# Substitutions in a nanobody against a DUF7718 protein

The target was a DUF7718 domain-containing protein from unclassified Ignavibacteria, possibly one domain of it.

Target sequence: MIKKVIKIPLDKDSRIIVVFQRERNEIANFVVVLETKLMDLEVKLEEWRQVLRFDSAHGYPHMDKMDKHGNKTEVIKFDYLTNKEALTISIDLIKNNYKDFVKSFLRNNGD

Starting nanobody, numbered sequentially along the chain: QVQLQESGGGLVQPGGSLRLSCAASGTIKRNGVIGWYRQAPGKERELVASIISRDLIKYAESVEGRFTISRDNVKNTLYLQMNSLKPEDTAMYYCRDVVTSSWGQGTQVTVSS

Modelled complex:
């Protein structure tokens, strides 16, 4: 069982965390997280917050979007993709769109 | 922020064709995931077709070979060409942009037997 962890910096305040396990040229499971750094003024600490997460939990790829309060705002199934396809497209999707994802995460719409 | 408006639905006989359009008020991202979903009465909303990337398009098994998804980045419009329509294709059809979490209002397709 081979587990890999990769950090991909996007800018000083945003990064991708990739975790996956391979079995025989297949991706057995994966997690891809977009994190953004926020200052929590009440505790005076910067912390990395999950903006969204792609993973293979429950046996199929899916994406969870979060809001700035830690609530899951949306779940999008990608059960028509293989884990390998989902791992690849999730990284590309985040790299190309992370500023929009972070903006939506920070927006106080309908809260 | 991006608003989506579907159009092109209607009543059609089995074997007929329709072309659905999804107009967006903002720019549809070339590297985003955008697609068509449908919901028949009493059923959950299901994927019909999705552009995952420039090189990866997925179709539901039930529509493969009959439906074609495409987009026109100049017109900022997503299309679904629906051929050889069957009564089981009757549903409300929605477009969706994954990046902005936007759904359209839907357009009704009715295939009468």

All structures and outcomes below came from computational prediction, and none was measured at the bench.

Mutant 1. S101→Q, in CDR3 of the nanobody, was predicted to weaken binding relative to the starting design, the first template. Serine had hydrogen-bonded to target K65 and E74, whereas glutamine kept only K65. Nanobody V98 and V99 lost their backbone hydrogen bonds to K65, and V98 left target I76. The longer side chain probably unsettled the neighboring stretch of loop.

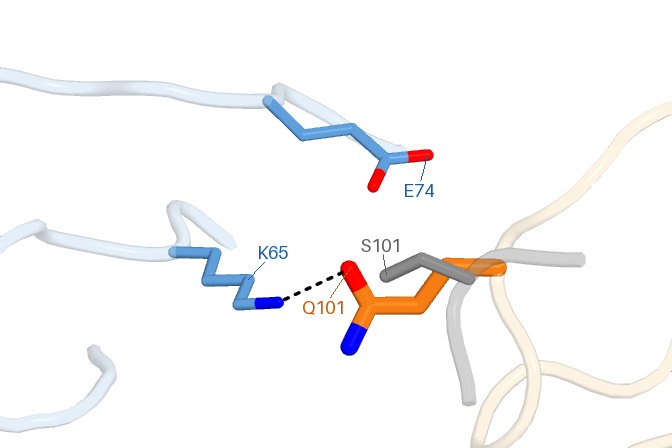
S101→Q beside target K65 and E74, with the old side chain in gray, the new one in orange and target residues in blue. In every panel, a dashed line is a polar contact in that particular model; only those that persist from model to model count as bonds in the text.

Mutant 2. I52→K and K58→M, both in CDR2, gave a large predicted loss. In the template, I52 lay against target Y80 and I89, while K58 rested on target Y80 and L81 and formed a salt bridge with E85. The mutant could not be placed reliably on the target. Putting a charge into a hydrophobic contact and removing a salt bridge could each have been costly, but their effects were not separated.

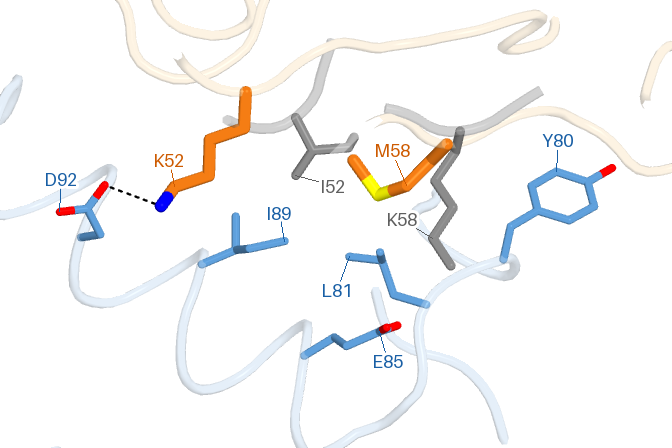
I52→K and K58→M with target Y80, L81, E85, I89 and D92.

Mutant 3. L56→K in CDR2 together with V98→I in CDR3 was predicted to be harmful. Position 56 traded hydrophobic contact with target I89 for a salt bridge to E85. Isoleucine at 98 kept target I76 and the backbone bond to K65 but lost M63 and F78. Nanobody S53 gained a hydrogen bond to target D92. The new polar contacts apparently did not repay the lost packing, though neither substitution could be blamed alone.

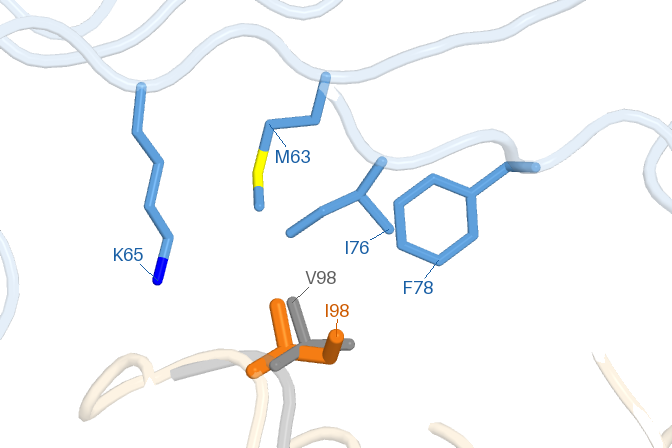
V98→I with target M63, K65, I76 and F78.

Mutant 4. N31→Y, in CDR1, left predicted binding about the same. Tyrosine leaned on target N96 just as asparagine had, and nanobody V98 lost touch with target M63. The ring found no additional partner, which may be why its extra surface brought no benefit. The template kept N31.

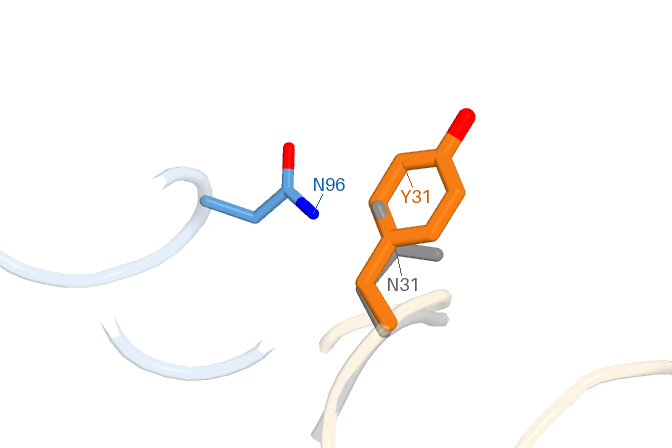
N31→Y next to target N96.

Mutant 5. V33→I in CDR1 and T100→S in CDR3 were together predicted to strengthen binding. Isoleucine met the same target residues as valine, F78 and L93, and serine, like threonine, only grazed target K65. An extra methylene at 33 could have filled the hydrophobic contact more snugly, but the partners were unchanged and neither substitution was tested alone. Both were carried into the new template.

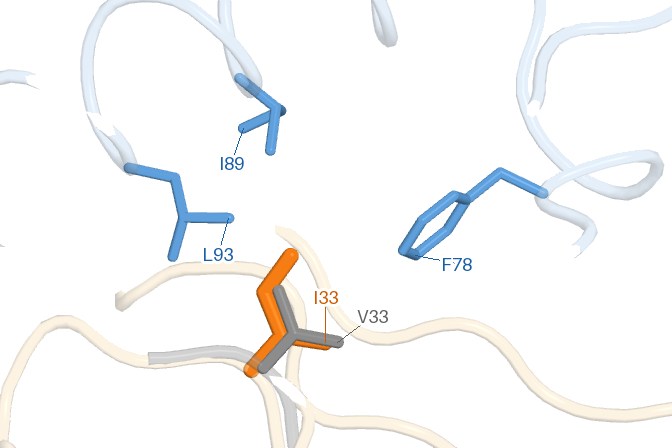
V33→I with target F78, I89 and L93.

Mutant 6. K29→L in CDR1 with K58→T in CDR2 was predicted to weaken binding severely. The two lysines had formed salt bridges, K29 with target D100 and K58 with target E85, and K58 had also covered target Y80 and L81. Without them, no dependable binding arrangement emerged. Charge pairing may have helped locate the nanobody, although the share of each lysine remained unknown.

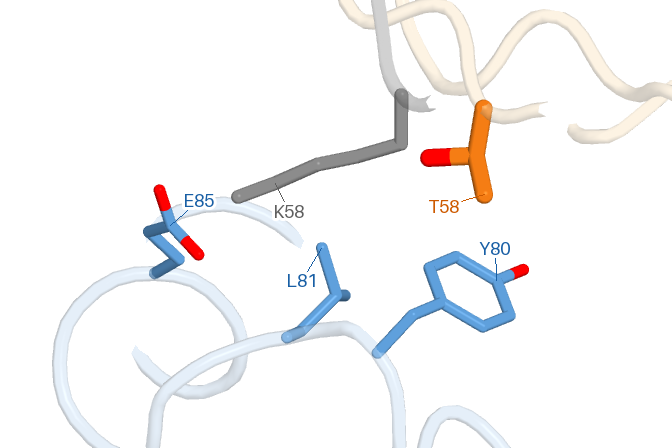
K58→T with target Y80, L81 and E85.

Mutant 7. K58→G on its own produced a predicted loss. Glycine gave up the salt bridge to target E85 and the contact with L81, and scarcely reached Y80. The nanobody shifted: its framework L47 left target Y80, its V99 lost the backbone bond to target K65, and its R96 left target I76 and came near the like charge of K65. A new contact between nanobody I52 and target F78 did not compensate. Lysine seemed to steady the complex through both its long aliphatic stem and its charged tip.

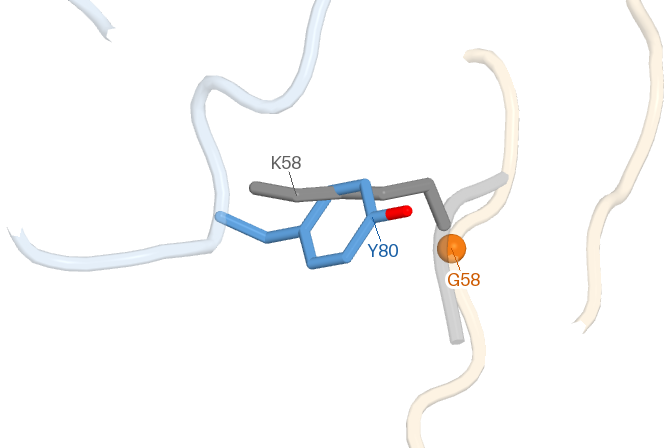
K58→G near target Y80, with the old nanobody laid onto the new pose.

Mutant 8. L56→Y was predicted to be harmful. Leucine had touched target E85 and I89; tyrosine stayed against E85 and hydrogen-bonded to it, but left I89. Nanobody K58 also lost its salt bridge to E85. The tyrosine may have competed for that carboxylate, so that a hydrogen bond came at the price of an ion pair and a hydrophobic contact.

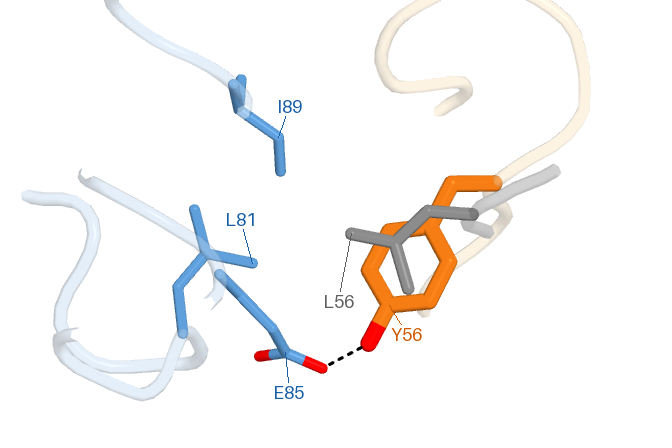
L56→Y with target L81, E85 and I89.

Mutant 9. For S101→K, the prediction was weaker binding. Lysine lost serine's hydrogen bonds to target K65 and E74 and only brushed target E74, S104, R107 and D111, forming no salt bridge. CDR1 contacts were reshuffled: K29, N31 and I33 lost target D100, N96 and F78, respectively. Nanobody I34 picked up target I76 and F78, and V98 reached target L93, but this was evidently not enough. A long side chain again seemed a poor replacement for the short hydroxyl.

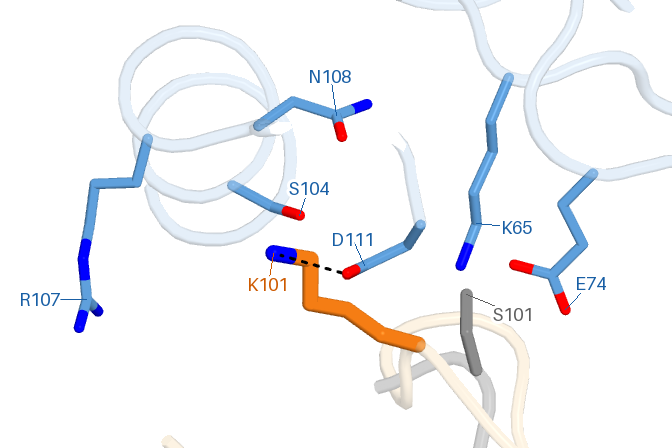
S101→K with target K65, E74, S104, R107, N108 and D111.

Mutant 10. V98→L brought a large predicted loss. Leucine kept valine's contacts with target I76 and F78 and its backbone bond to K65, and even added M63. However, neighboring nanobody V99 lost its own backbone bond to K65. Leucine's longer, differently branched side chain may have displaced the loop, although the contacts did not fully explain so large an effect.

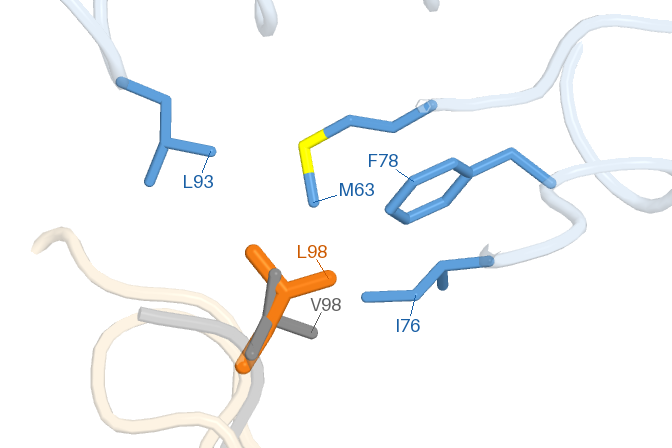
V98→L with target M63, I76, F78 and L93.

Mutant 11. I52→L was predicted to be helpful. Leucine retained isoleucine's contacts with target Y80 and I89 and extended them to F78 and L81. The two side chains are isomers, so the advantage was probably one of shape: branching farther from the backbone let leucine spread across more of this hydrophobic patch. This mutant became the template.

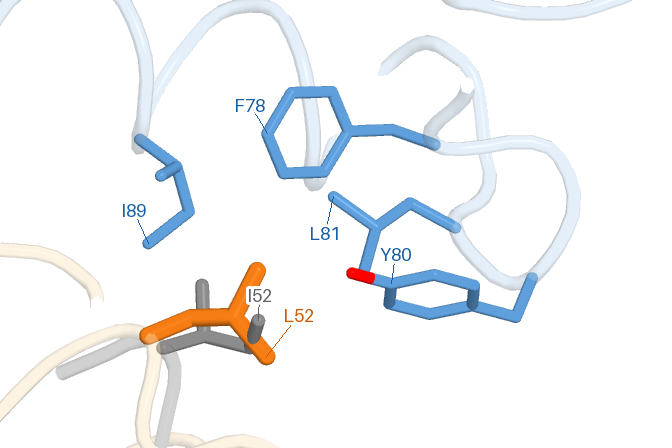
I52→L with target F78, Y80, L81 and I89.

Mutant 12. S101→Q, repeated on the template containing I33, L52 and S100, was predicted to weaken binding sharply. Glutamine lay against target K65 and E74 without serine's hydrogen bonds to them, and bonded to target S104 instead. Backbone bonds from nanobody V99 to target K65 and from nanobody N31 to target N97 also disappeared. As in mutant 1, the disturbance appeared to spread beyond the substituted residue.

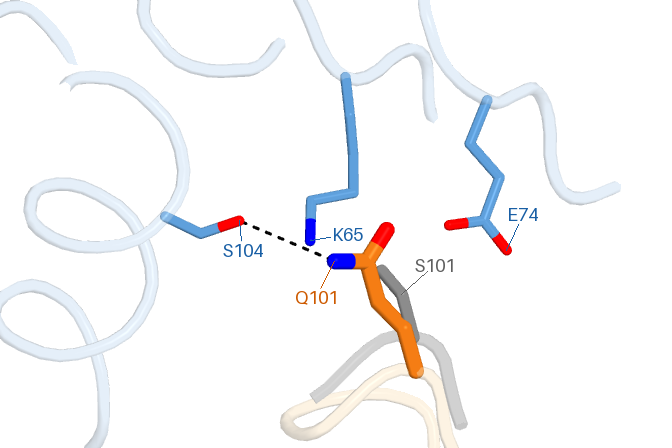
S101→Q with target K65, E74 and S104.

Mutant 13. S101→R resulted in a large predicted loss. Arginine hardly contacted target K65 or E74, the two residues serine had bonded to. Nanobody R96 and V98 both came off target I76, and N31 lost its backbone bond to target N97, while I33 gained target I89. Taken with glutamine and lysine, this suggested that length was the shared difficulty at 101, whether or not the side chain was charged.

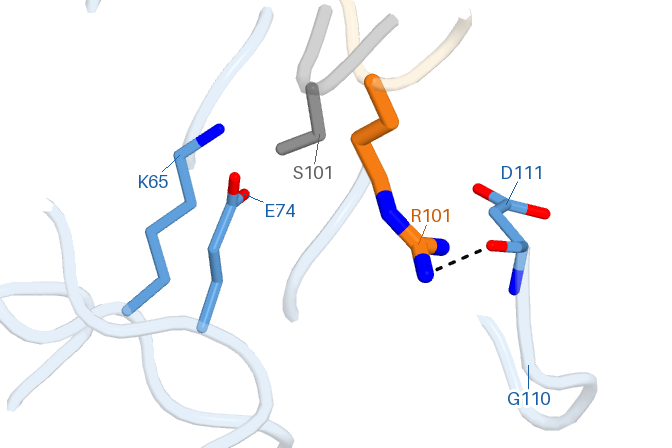
S101→R with target K65, E74, G110 and D111.

Mutant 14. G32→N, in CDR1, was predicted to weaken binding. Both residues made only marginal contact with target L93 and N97. Adjacent nanobody N31 exchanged its backbone bond to target N97 for a hydrogen bond to target N96, and nanobody V98 gained target F78. Glycine may have allowed a backbone conformation that suited this part of the target helix.

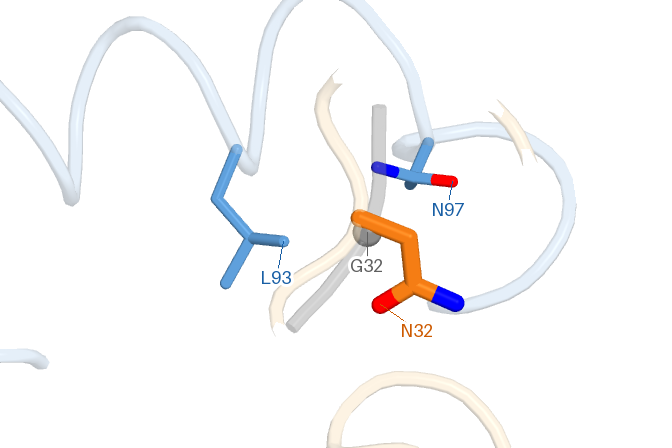
G32→N near target L93 and N97.

Mutant 15. L52→Y came out as a predicted loss. Tyrosine kept target F78, L81 and I89 but lost Y80. Nanobody L56 and A60 picked up target L81 and Y80, respectively, while N31 lost its backbone bond to target N97. The rigid ring was probably too bulky to sit as leucine had, forcing adjustments elsewhere.

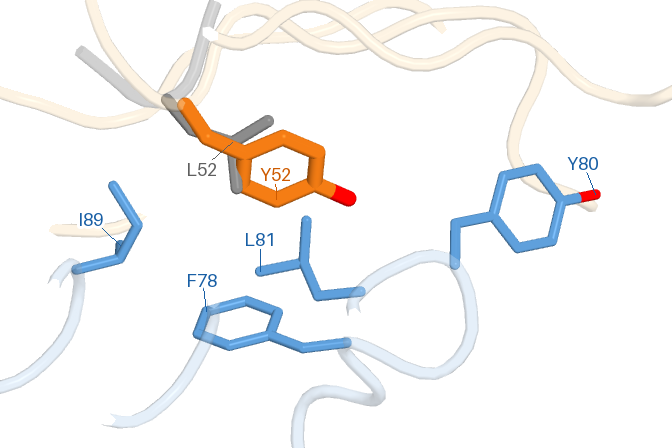
L52→Y with target F78, Y80, L81 and I89.

Mutant 16. I33→T was predicted to be harmful. Isoleucine had pressed against target F78 and L93, which threonine barely reached, and a new contact from nanobody V98 to F78 did not make up for it. Threonine is also β-branched, but smaller and polar, so this site seemed to need hydrophobic bulk.

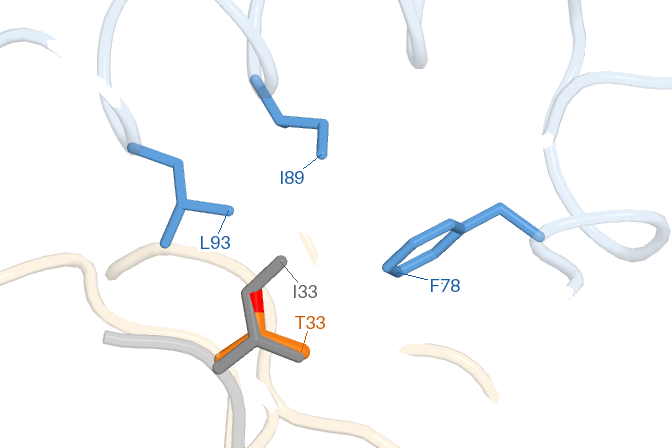
I33→T with target F78, I89 and L93.

Mutant 17. R96→L, in CDR3, gave a predicted gain. Leucine kept arginine's contact with target I76 but gave up the salt bridge to E74, and nanobody S101 also lost its hydrogen bond to E74. Meanwhile, nanobody S50 settled against target Y80 and hydrogen-bonded to it, and V98 gained target F78. A compact nonpolar residue may have suited I76 and allowed closer seating, with less charge near target K65. L96 was carried forward in the template.

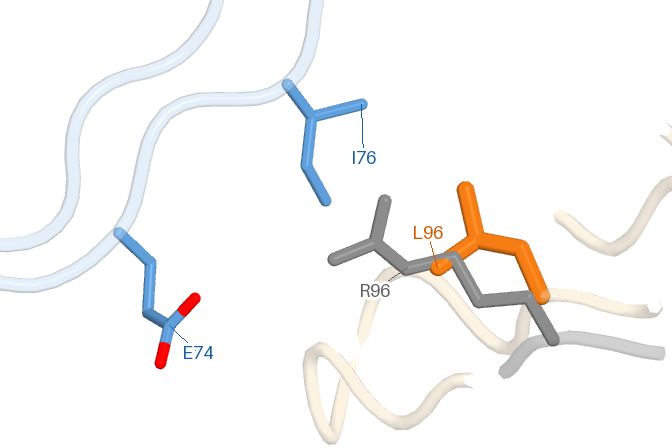
R96→L with target E74 and I76.

Mutant 18. I33→L combined with the reversion L96→R was predicted to be very harmful. Leucine at 33 touched the same target residues as isoleucine: F78, I89 and L93. Arginine kept target I76 and restored the salt bridge to E74, and the nanobody's S101 bonded to E74 again. However, its S50 left target Y80 and its N31 lost the backbone bond to target N97. The reversion plausibly undid the previous gain; the contribution of I33→L was not isolated.

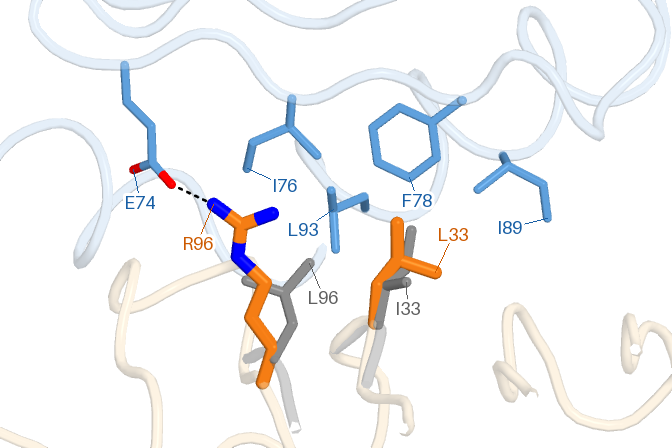
I33→L and L96→R with target E74, I76, F78, I89 and L93.

Mutant 19. L56→I was predicted to be harmless, with no clear gain either. Leucine had touched target I89, whereas isoleucine had no consistent partner, and nanobody L52 lost target F78, Y80 and L81. New salt bridges joined nanobody E44 to target K77 and nanobody R54 to target D92, perhaps offsetting the lost packing. The template kept L56.

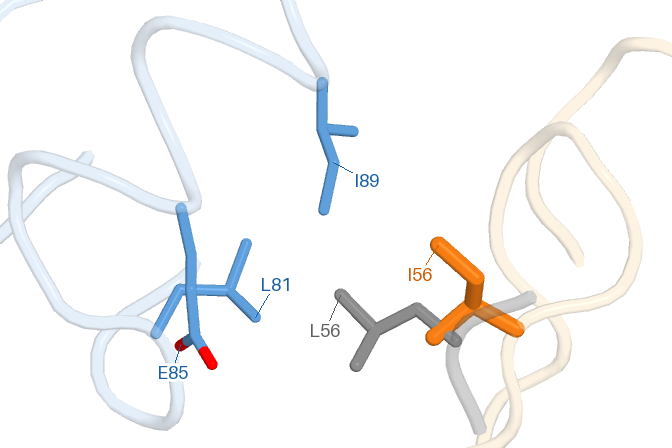
L56→I with target L81, E85 and I89.

The best design was mutant 17, carrying V33→I, I52→L, R96→L and T100→S. Its interface was modelled with confidence, and it was predicted to bind much more strongly than the starting nanobody.

Final sequence: QVQLQESGGGLVQPGGSLRLSCAASGTIKRNGIIGWYRQAPGKERELVASILSRDLIKYAESVEGRFTISRDNVKNTLYLQMNSLKPEDTAMYYCLDVVSSSWGQGTQVTVSS

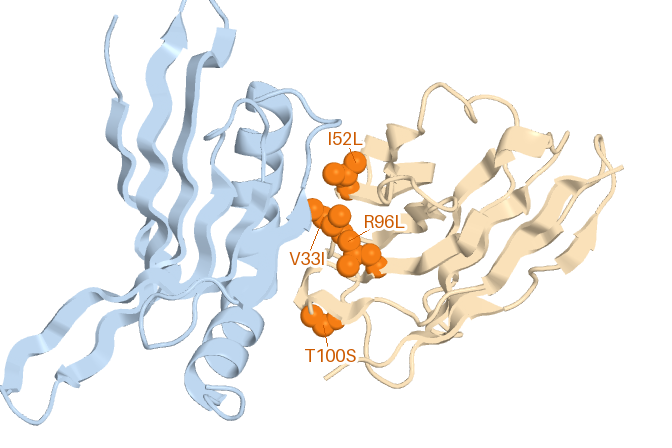
The final complex, with the target in pale blue, the nanobody in pale orange and side chains that differ from the start as orange spheres.

The predictions favored aliphatic side chains of the right shape over the target's hydrophobic surface. On the nanobody, this meant isoleucine at 33 for target F78, I89 and L93; leucine at 52 for target F78, Y80, L81 and I89; leucine at 96 for target I76; and valine at 98 for target M63, I76 and F78. Nanobody L47 and S50 further covered target Y80, and V99 lay against target N97 and F101.

Around this core, the predictions favored lysine at nanobody 58 for target E85, a small serine at 101 beside target K65, and glycine at 32. Nanobody K29 paired with target D100, though it was never tested alone. Backbone bonds from nanobody V99 to target K65 and from N31 to target N97 were worth preserving, since they often vanished in mutants with predicted losses. Position 31 tolerated tyrosine, and 56 tolerated isoleucine.

The predictions argued against long side chains at 101, leucine at 98, threonine at 33, tyrosine at 52 or 56, and removal of the lysine at 58. An extra polar contact was no guarantee of stronger predicted binding, and the best design did without the salt bridge to target E74.